Mutating a minibinder against a putative phosphoribosyltransferase from Cyanophyceae

Target: MTKTRFRNRSEAGKLLASQLTQYANRPDVLVLGIPRGGVPVAAEVAAALNAPLDVCLVRKLGVPGHSELAMGAVAAGGFEVLNEELIDWMRISGHTIAEVADLELQELQHHDRIYRGENRR

Starting binder: MKKKFSAKELAKLVKKYFPKIKEPIFAGSDDGDPEKFIEAVKNFDDEDYEIEISESMALAIEAALKALAKKHGGDLDKPHIIIFIDDDDQ

Predicted structure:
């Protein structure tokens, strides 16, 4: 992999925060990180802006047999969004959707417990 | 796989779940490139500015917004939200 990721999260967060100074130290701002790569960046920005940070764990709902295709996604708490067009086109049954969603929600809940233990809520 | 989403389209998606949000900001990457995050933050006021994300990440963003609306809607009257994504989960 030849692409560079943030190697110094404090420096990256400070640089990003410098473009967001109008939001610094305000009570009406929320910073949101979406896992996995979005969370470290969001954490550094939130710290630099003195704003609250929230993290929302999500998982893709893959099509069985075609894992490269996503028929939807599920977030912590069981909140689900579906790609209805793809589902109709592939004639994916409601039973299959529920089965995949249950599996991904279980994995999501496992990761949520681990994540909260490491990063404090 | 990757699609371009304008700042206007992403703002509309956020407002679907957070109607009190005035000017949401998305900063994102699909490969972890720090310059893409910086570019997004600098340009998100331009409603025609576009970011490239996968269809699956777009679905994930919407699911996250739906969950957050239930968790924080009435208790977090926050008119400004800044959202960071990185499409490395796929």
């Amino acid at each position: 992999m030849t692409k560079t990721r943030f190697r110094n999260r404090s420096e990256a967060g400070k640089l990003l925060a410098s473009q967001l100074t109008q939001y610094a130290n305000r009570p009406d701002v929320l910073v949101l990180g979406i896992p996995r790569g979005g969370v470290p960046v969001a954490a550094e920005v939130a710290a630099a802006l003195n704003a609250p940070l929230d993290v929302c764990l999500v998982r893709k709902l893959g099509v069985p047999g075609h894992s490269e295709l996503a028929m939807g996604a599920v977030a912590a708490g069981g909140f689900e969004v579906l790609n209805e067009e793809l589902i109709d086109w592939m004639r994916i049954s409601g039973h299959t959707i529920a089965e995949v969603a249950d599996l991904e929600l279980q994995e999501l809940q496992h990761h949520d417990r681990i994540y909260r233990g490491e990063n404090r809520r | 796989m990757k699609k371009k989403f304008s700042a206007k389209e992403l703002a509309k998606l956020v407002k679907k779940y957070f109607p009190k949000i005035k000017e949401p900001i998305f900063a994102g990457s699909d490969d972890g490139d720090p310059e893409k995050f910086i570019e997004a933050v600098k340009n998100f006021d331009d409603e025609d500015y576009e970011i490239e994300i996968s269809e699956s990440m777009a679905l994930a963003i919407e699911a996250a917004l739906k969950a957050l609306a239930k968790k924080h809607g009435g208790d977090l009257d926050k008119p400004h939200i800044i959202i960071f994504i990185d499409d490395d989960d796929q």

All structures and effects on binding here are computed predictions, not measured results.

The first mutant makes D33->S and E62->M in the starting binder, which serves as the template until a mutant beats it. D33 only grazes target T4, and E62 rests on target V81. All told, the mutant is predicted to bind about the same, and the template stays. S33 makes no lasting contact and M62 keeps V81, which suggests that this contact needs no charge.

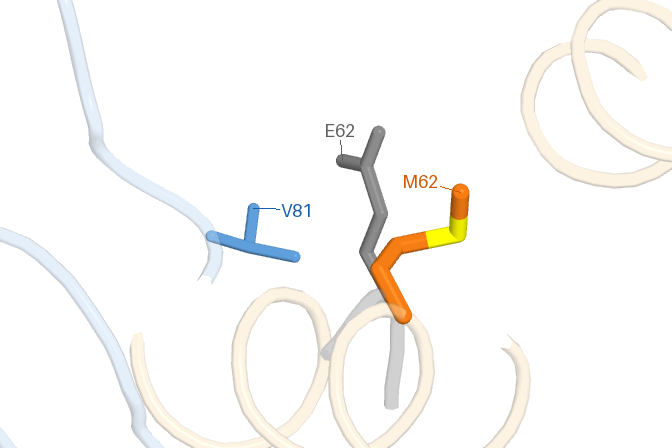
E62->M beside target V81, with the old side chain gray, the new one orange and target residues blue. In every panel, a dashed line is a polar contact in that particular model; some don't hold up in repeat predictions, and the text doesn't count them.

Next come A63->M, K71->Y and K78->M. A63 sits against target A73 and V74, K71 forms a salt bridge with target D54, and K78 touches target D28 and L30 while hydrogen-bonding to the P27 backbone. In the model, this mutant engages the target far less strongly than the template and is dropped. The salt bridge and hydrogen bond disappear, Y71 lies on target F79, and M63 trades target V74 for V81. Lost polar anchors or crowding at 63 could each be responsible.

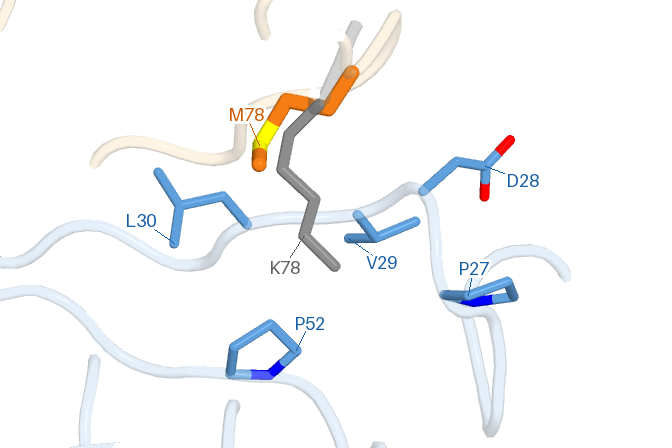
K78->M with target P27, D28, V29, L30 and P52.

I82->V is paired with D89->N. I82, in the binder's last strand, touches target Y23 and makes backbone hydrogen bonds with target L30 and L32; loop residue D89 brushes target R36. The pair is expected to underperform the template and is discarded. V82 keeps the backbone bonds but no longer reaches Y23, and N89 has no stable partner. Shortening the strand side chain may be the cost.

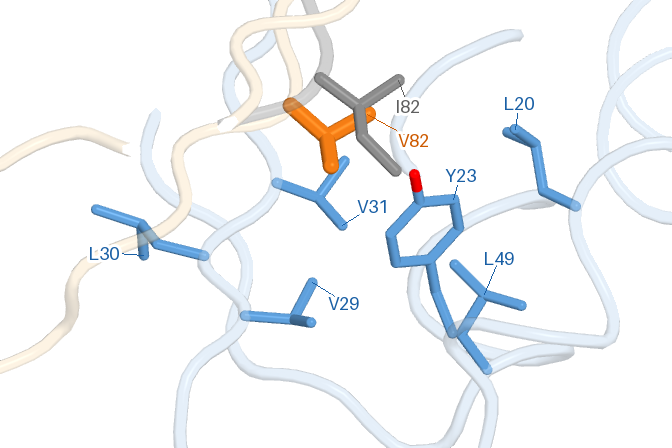
I82->V with target L20, Y23, V29, L30, V31 and L49.

The next mutant combines F37->M, A60->K and L68->R, all in helices. F37 lies on target L16 and V41, A60 on target V58, and L68 against target D54. These mutations probably leave the binder holding on more tightly, and this becomes the template. M37 keeps both partners, and K60 additionally reaches the target's own K60. R68 touches target L30 and takes over the D54 salt bridge from binder K71. Arginine should suit that acid better than leucine, though no mutation is isolated. The binder's last strand also slips by one residue, so I83 now occupies the hydrophobic site that held F84.

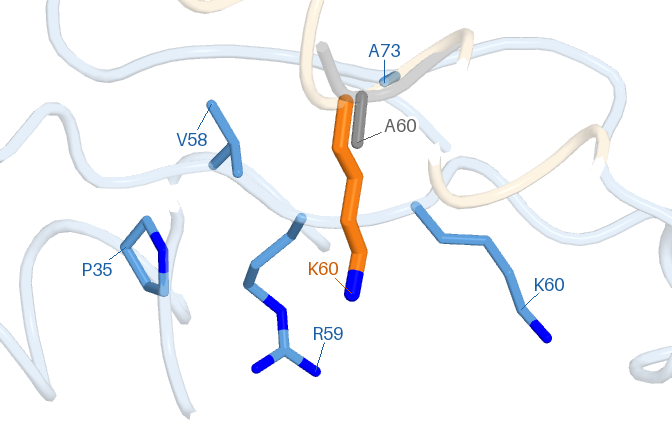
A60->K with target P35, V58, R59, K60 and A73.

L59->K alters a helix residue lying on target A70, G72, V81 and N83. Relative to the template, it makes a roughly equivalent binder in the prediction and is not kept. K59 retains only G72 and N83, while binder K60 gains a hydrogen bond to the target P35 backbone, which may compensate.

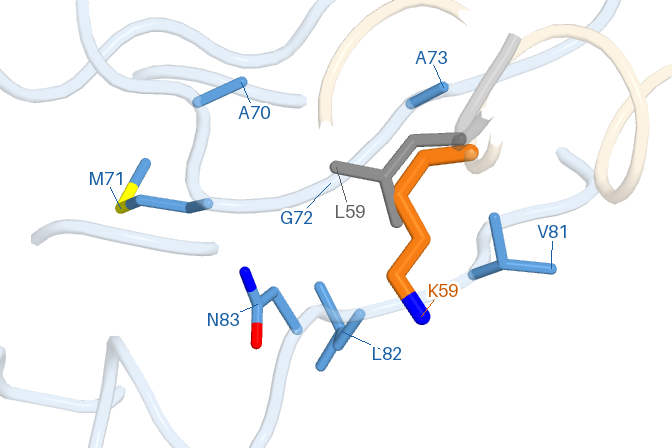
L59->K with target A70, M71, G72, A73, V81, L82 and N83.

Y17->I, P79->E and I83->A go in together. Y17 skims target V81, and P79 touches target D28 and V29 and bonds to the L30 backbone. I83 pairs with the backbone of target L32 and I34, its side chain against V41, A42 and V45. Overall, computed binding is weaker, so the template stands. I17 has no regular contact, A83 touches only target L32, and E79 puts a negative charge beside target D28. Both the vacated hydrophobic site and the repulsion are plausible causes.

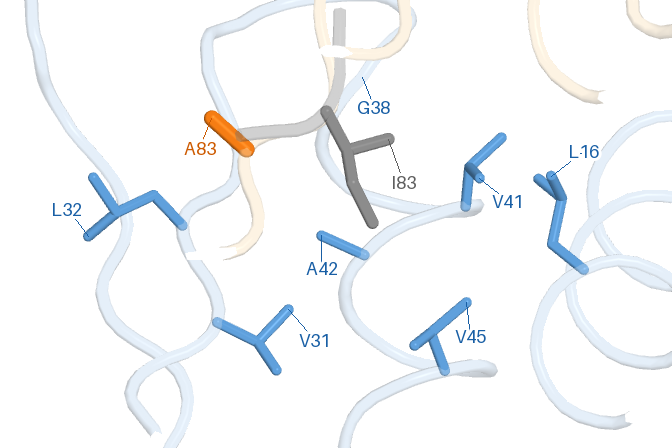
I83->A with target L16, V31, L32, G38, V41, A42 and V45.

M57->W and A64->L change one helix, where M57 grazes target I34 and A64 sits on target C56. The mutant is modelled as engaging the target less strongly than the template and is set aside. W57 finds no steady partner. L64 adds target I34, but binder I61 loses it, so the extra bulk may simply displace a neighbour.

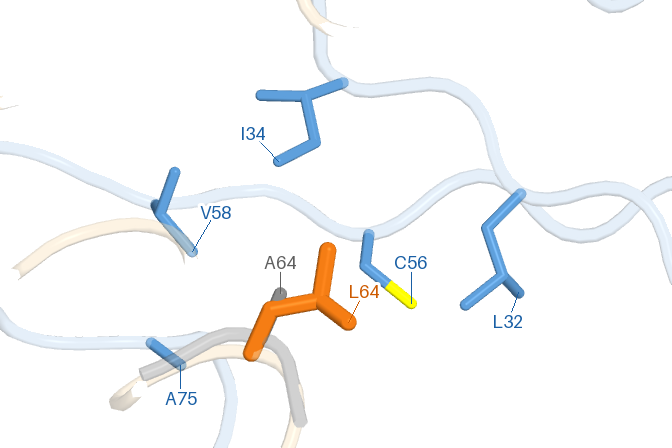
A64->L with target L32, I34, C56, V58 and A75.

H80->F changes a strand residue resting on target L30. The binder carrying it is predicted to outperform the template and replaces it. F80 covers both target L30 and L32, and binder K71 gains contacts with target A76 and F79. A nonpolar ring likely suits these leucines better than polar histidine does.

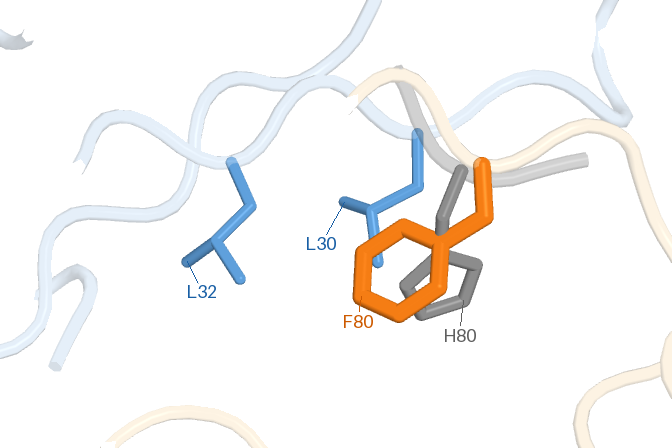
H80->F with target L30 and L32.

F84->H, further along the strand, replaces a ring lying on target I34. The binder probably holds less tightly as a result, and F84 stays. H84 still touches I34, but histidine is presumably a poorer cover for an aliphatic side chain. Binder K71 also loses its recent contacts.

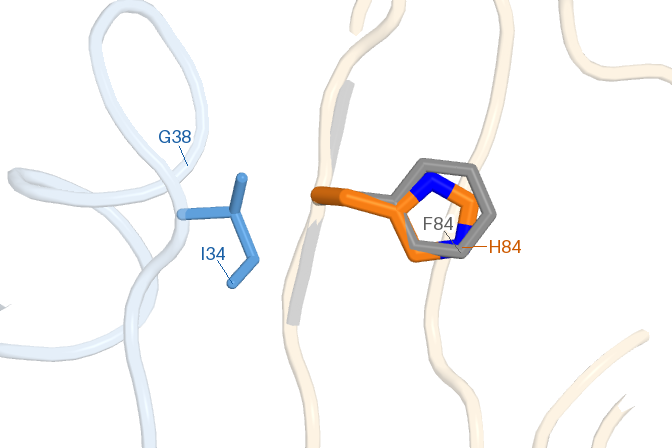
F84->H with target I34 and G38.

A7->L comes with K78->Y. A7 has no regular target contact, and loop residue K78 now touches only target D28. Compared with the template, the pair makes a better predicted binder, and both are carried forward. Y78 spans target D28 and V29, while L7 stays off the interface. Binder I83 gains target V31 and L59 regains target V81, though F80 loses target L32. The broad tyrosine ring is the likelier contributor, but an indirect effect of L7 cannot be excluded.

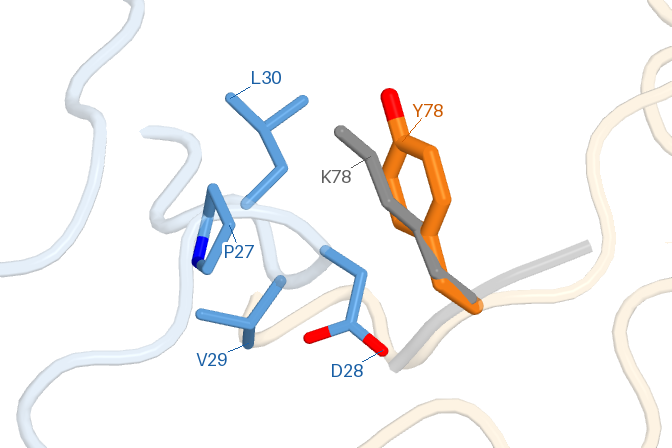
K78->Y with target P27, D28, V29 and L30.

K66->Y replaces a helix lysine that lies on target F79 and hydrogen-bonds to the target E80 backbone. On balance, predicted binding is little different, and K66 remains. Y66 spreads over target F79, E80 and V81, but the hydrogen bond goes, as does binder L59's contact with V81. The gains and losses seem to cancel.

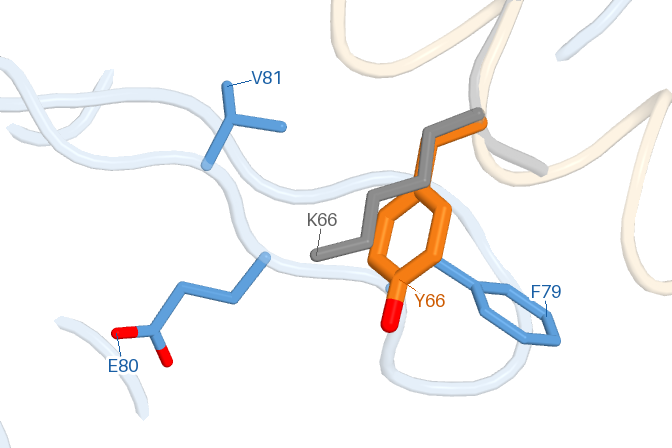
K66->Y with target F79, E80 and V81.

E62->P and I82->M follow. E62 touches target V81, and I82 now lies on target L32 and I34. The computed mutant engages the target less strongly than the template and is dropped. Both new residues keep those partners, so direct contacts explain little. Proline may strain the helix, and binder K71 ends up near the like-charged target R116.

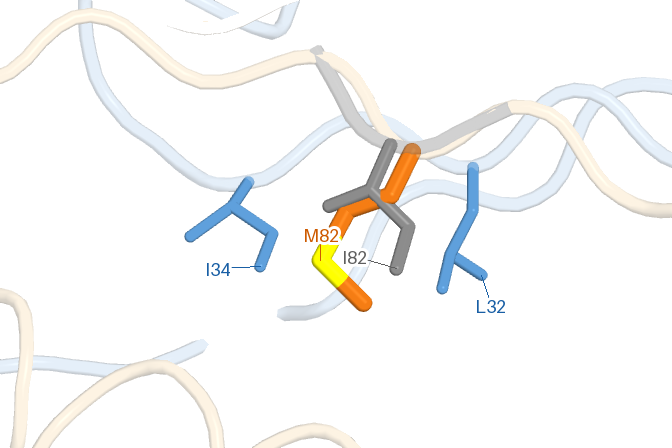
I82->M with target L32 and I34.

A67->L, I85->A and D87->G make the next mutant. A67 touches target F79, I85 touches target R9 and G37, and D87 forms a salt bridge with R9. This binder is expected to fall short of the template and is not adopted. L67 adds target C56, A75 and A76, but A85 keeps only G37 and G87 loses the bridge. Letting go of R9 may outweigh any gain at 67.

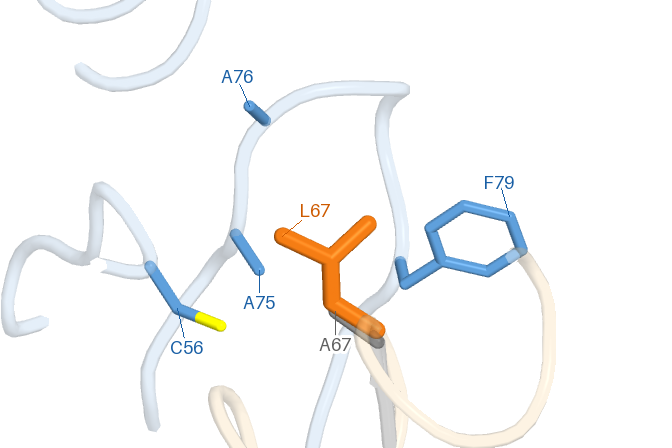
A67->L with target C56, A75, A76 and F79.

S56->D, L59->K and E62->S run along one helix. S56 brushes target K60 and A70, L59 lies on target A70, G72, V81 and N83, and E62 touches V81. Together they probably loosen binding, and the template is unchanged. D56 skirts target K60, E68 and A70, K59 touches target G72, L82 and N83, and S62 keeps V81. L59->K alone was neutral on an earlier template, so the other mutations or the combination may be responsible.

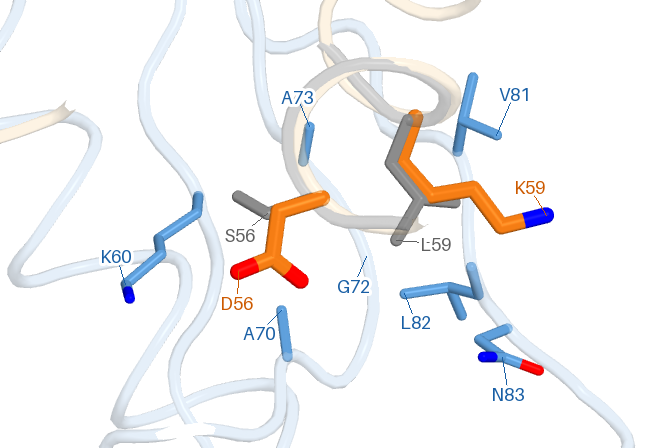
L59->K and S56->D with target K60, A70, G72, A73, V81, L82 and N83.

I82->Q and I85->E are joined by Q90->W. I82 covers target L32 and I34, I85 touches target R9 and G37, and terminal Q90 rests on target R36. Relative to the template, the result is a far poorer predicted binder and is discarded. The binder shifts on the target: Q82 now pairs with the backbone of target D54 and C56, E85 makes only glancing contacts, and W90 holds none. Making the strand polar likely undermines its original placement.

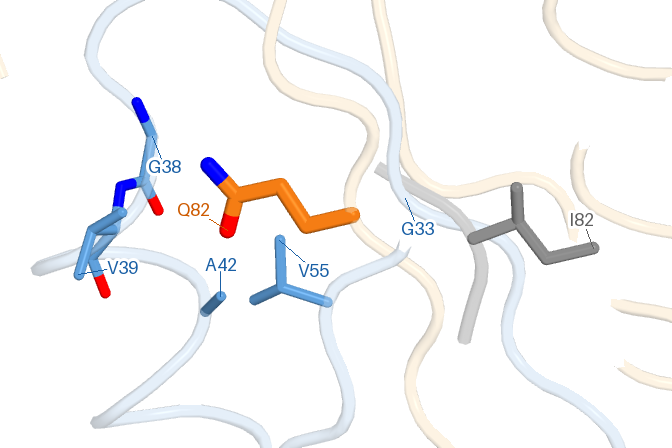
I82->Q with target G33, G38, V39, A42 and V55, the old binder overlaid on the new pose.

D87->E lengthens the loop acid that pairs with target R9. All told, predicted binding is about the same, and D87 stays. E87 keeps the salt bridge, so charge seems to matter more than length here.

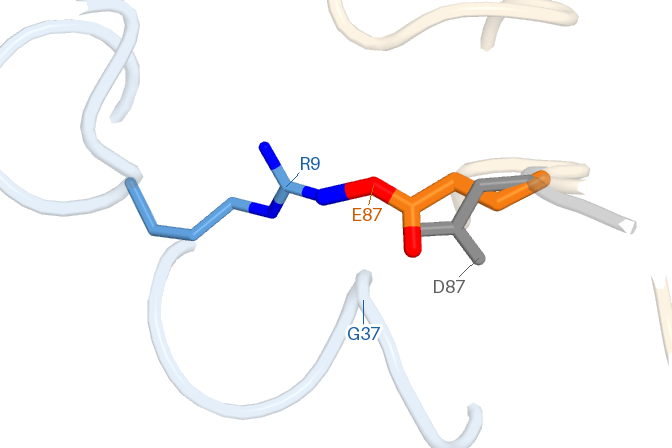
D87->E with target R9 and G37.

The best design carries A7->L, F37->M, A60->K, L68->R, K78->Y and H80->F. It is predicted to bind far better than the starting binder, with a confidently modelled interface.

Final binder: MKKKFSLKELAKLVKKYFPKIKEPIFAGSDDGDPEKMIEAVKNFDDEDYEIEISESMALKIEAALKARAKKHGGDLDYPFIIIFIDDDDQ

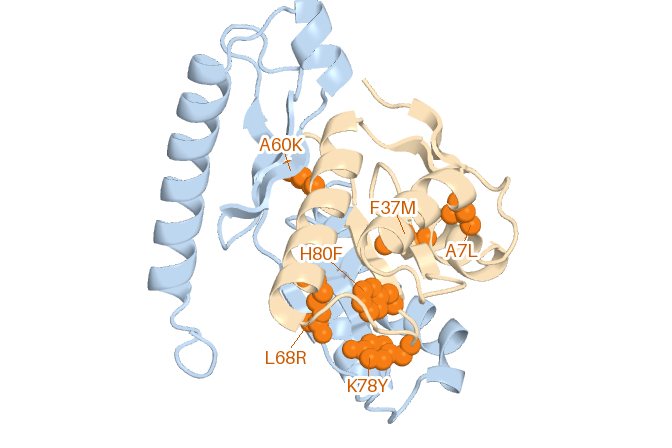
The final complex, with the target pale blue, the binder pale orange and side chains that differ from the start as orange spheres.

The predictions favor a hydrophobic binder strand whose backbone pairs with target L30, L32 and I34. Binder I81 and I83 face one way, toward target L20, Y23, V31, V41, A42 and V45, while F80, I82 and F84 cover the L30, L32 and I34 side chains. Single mutations support phenylalanine over histidine at both 80 and 84. Nonpolar binder residues at 37, 38 and 41 cover target L16, and alanines at 63, 64 and 67 sit against target A73, C56 and F79.

Around this core, the predictions lean toward arginine at binder 68 for target D54, either acid at 87 for target R9, and tyrosine at 78, while 59 and 66 tolerate some change. They disfavor smaller or polar strand residues and, on the weaker evidence of combined mutations, an acid beside target D28, proline at 62 and extra bulk at 63 or 64.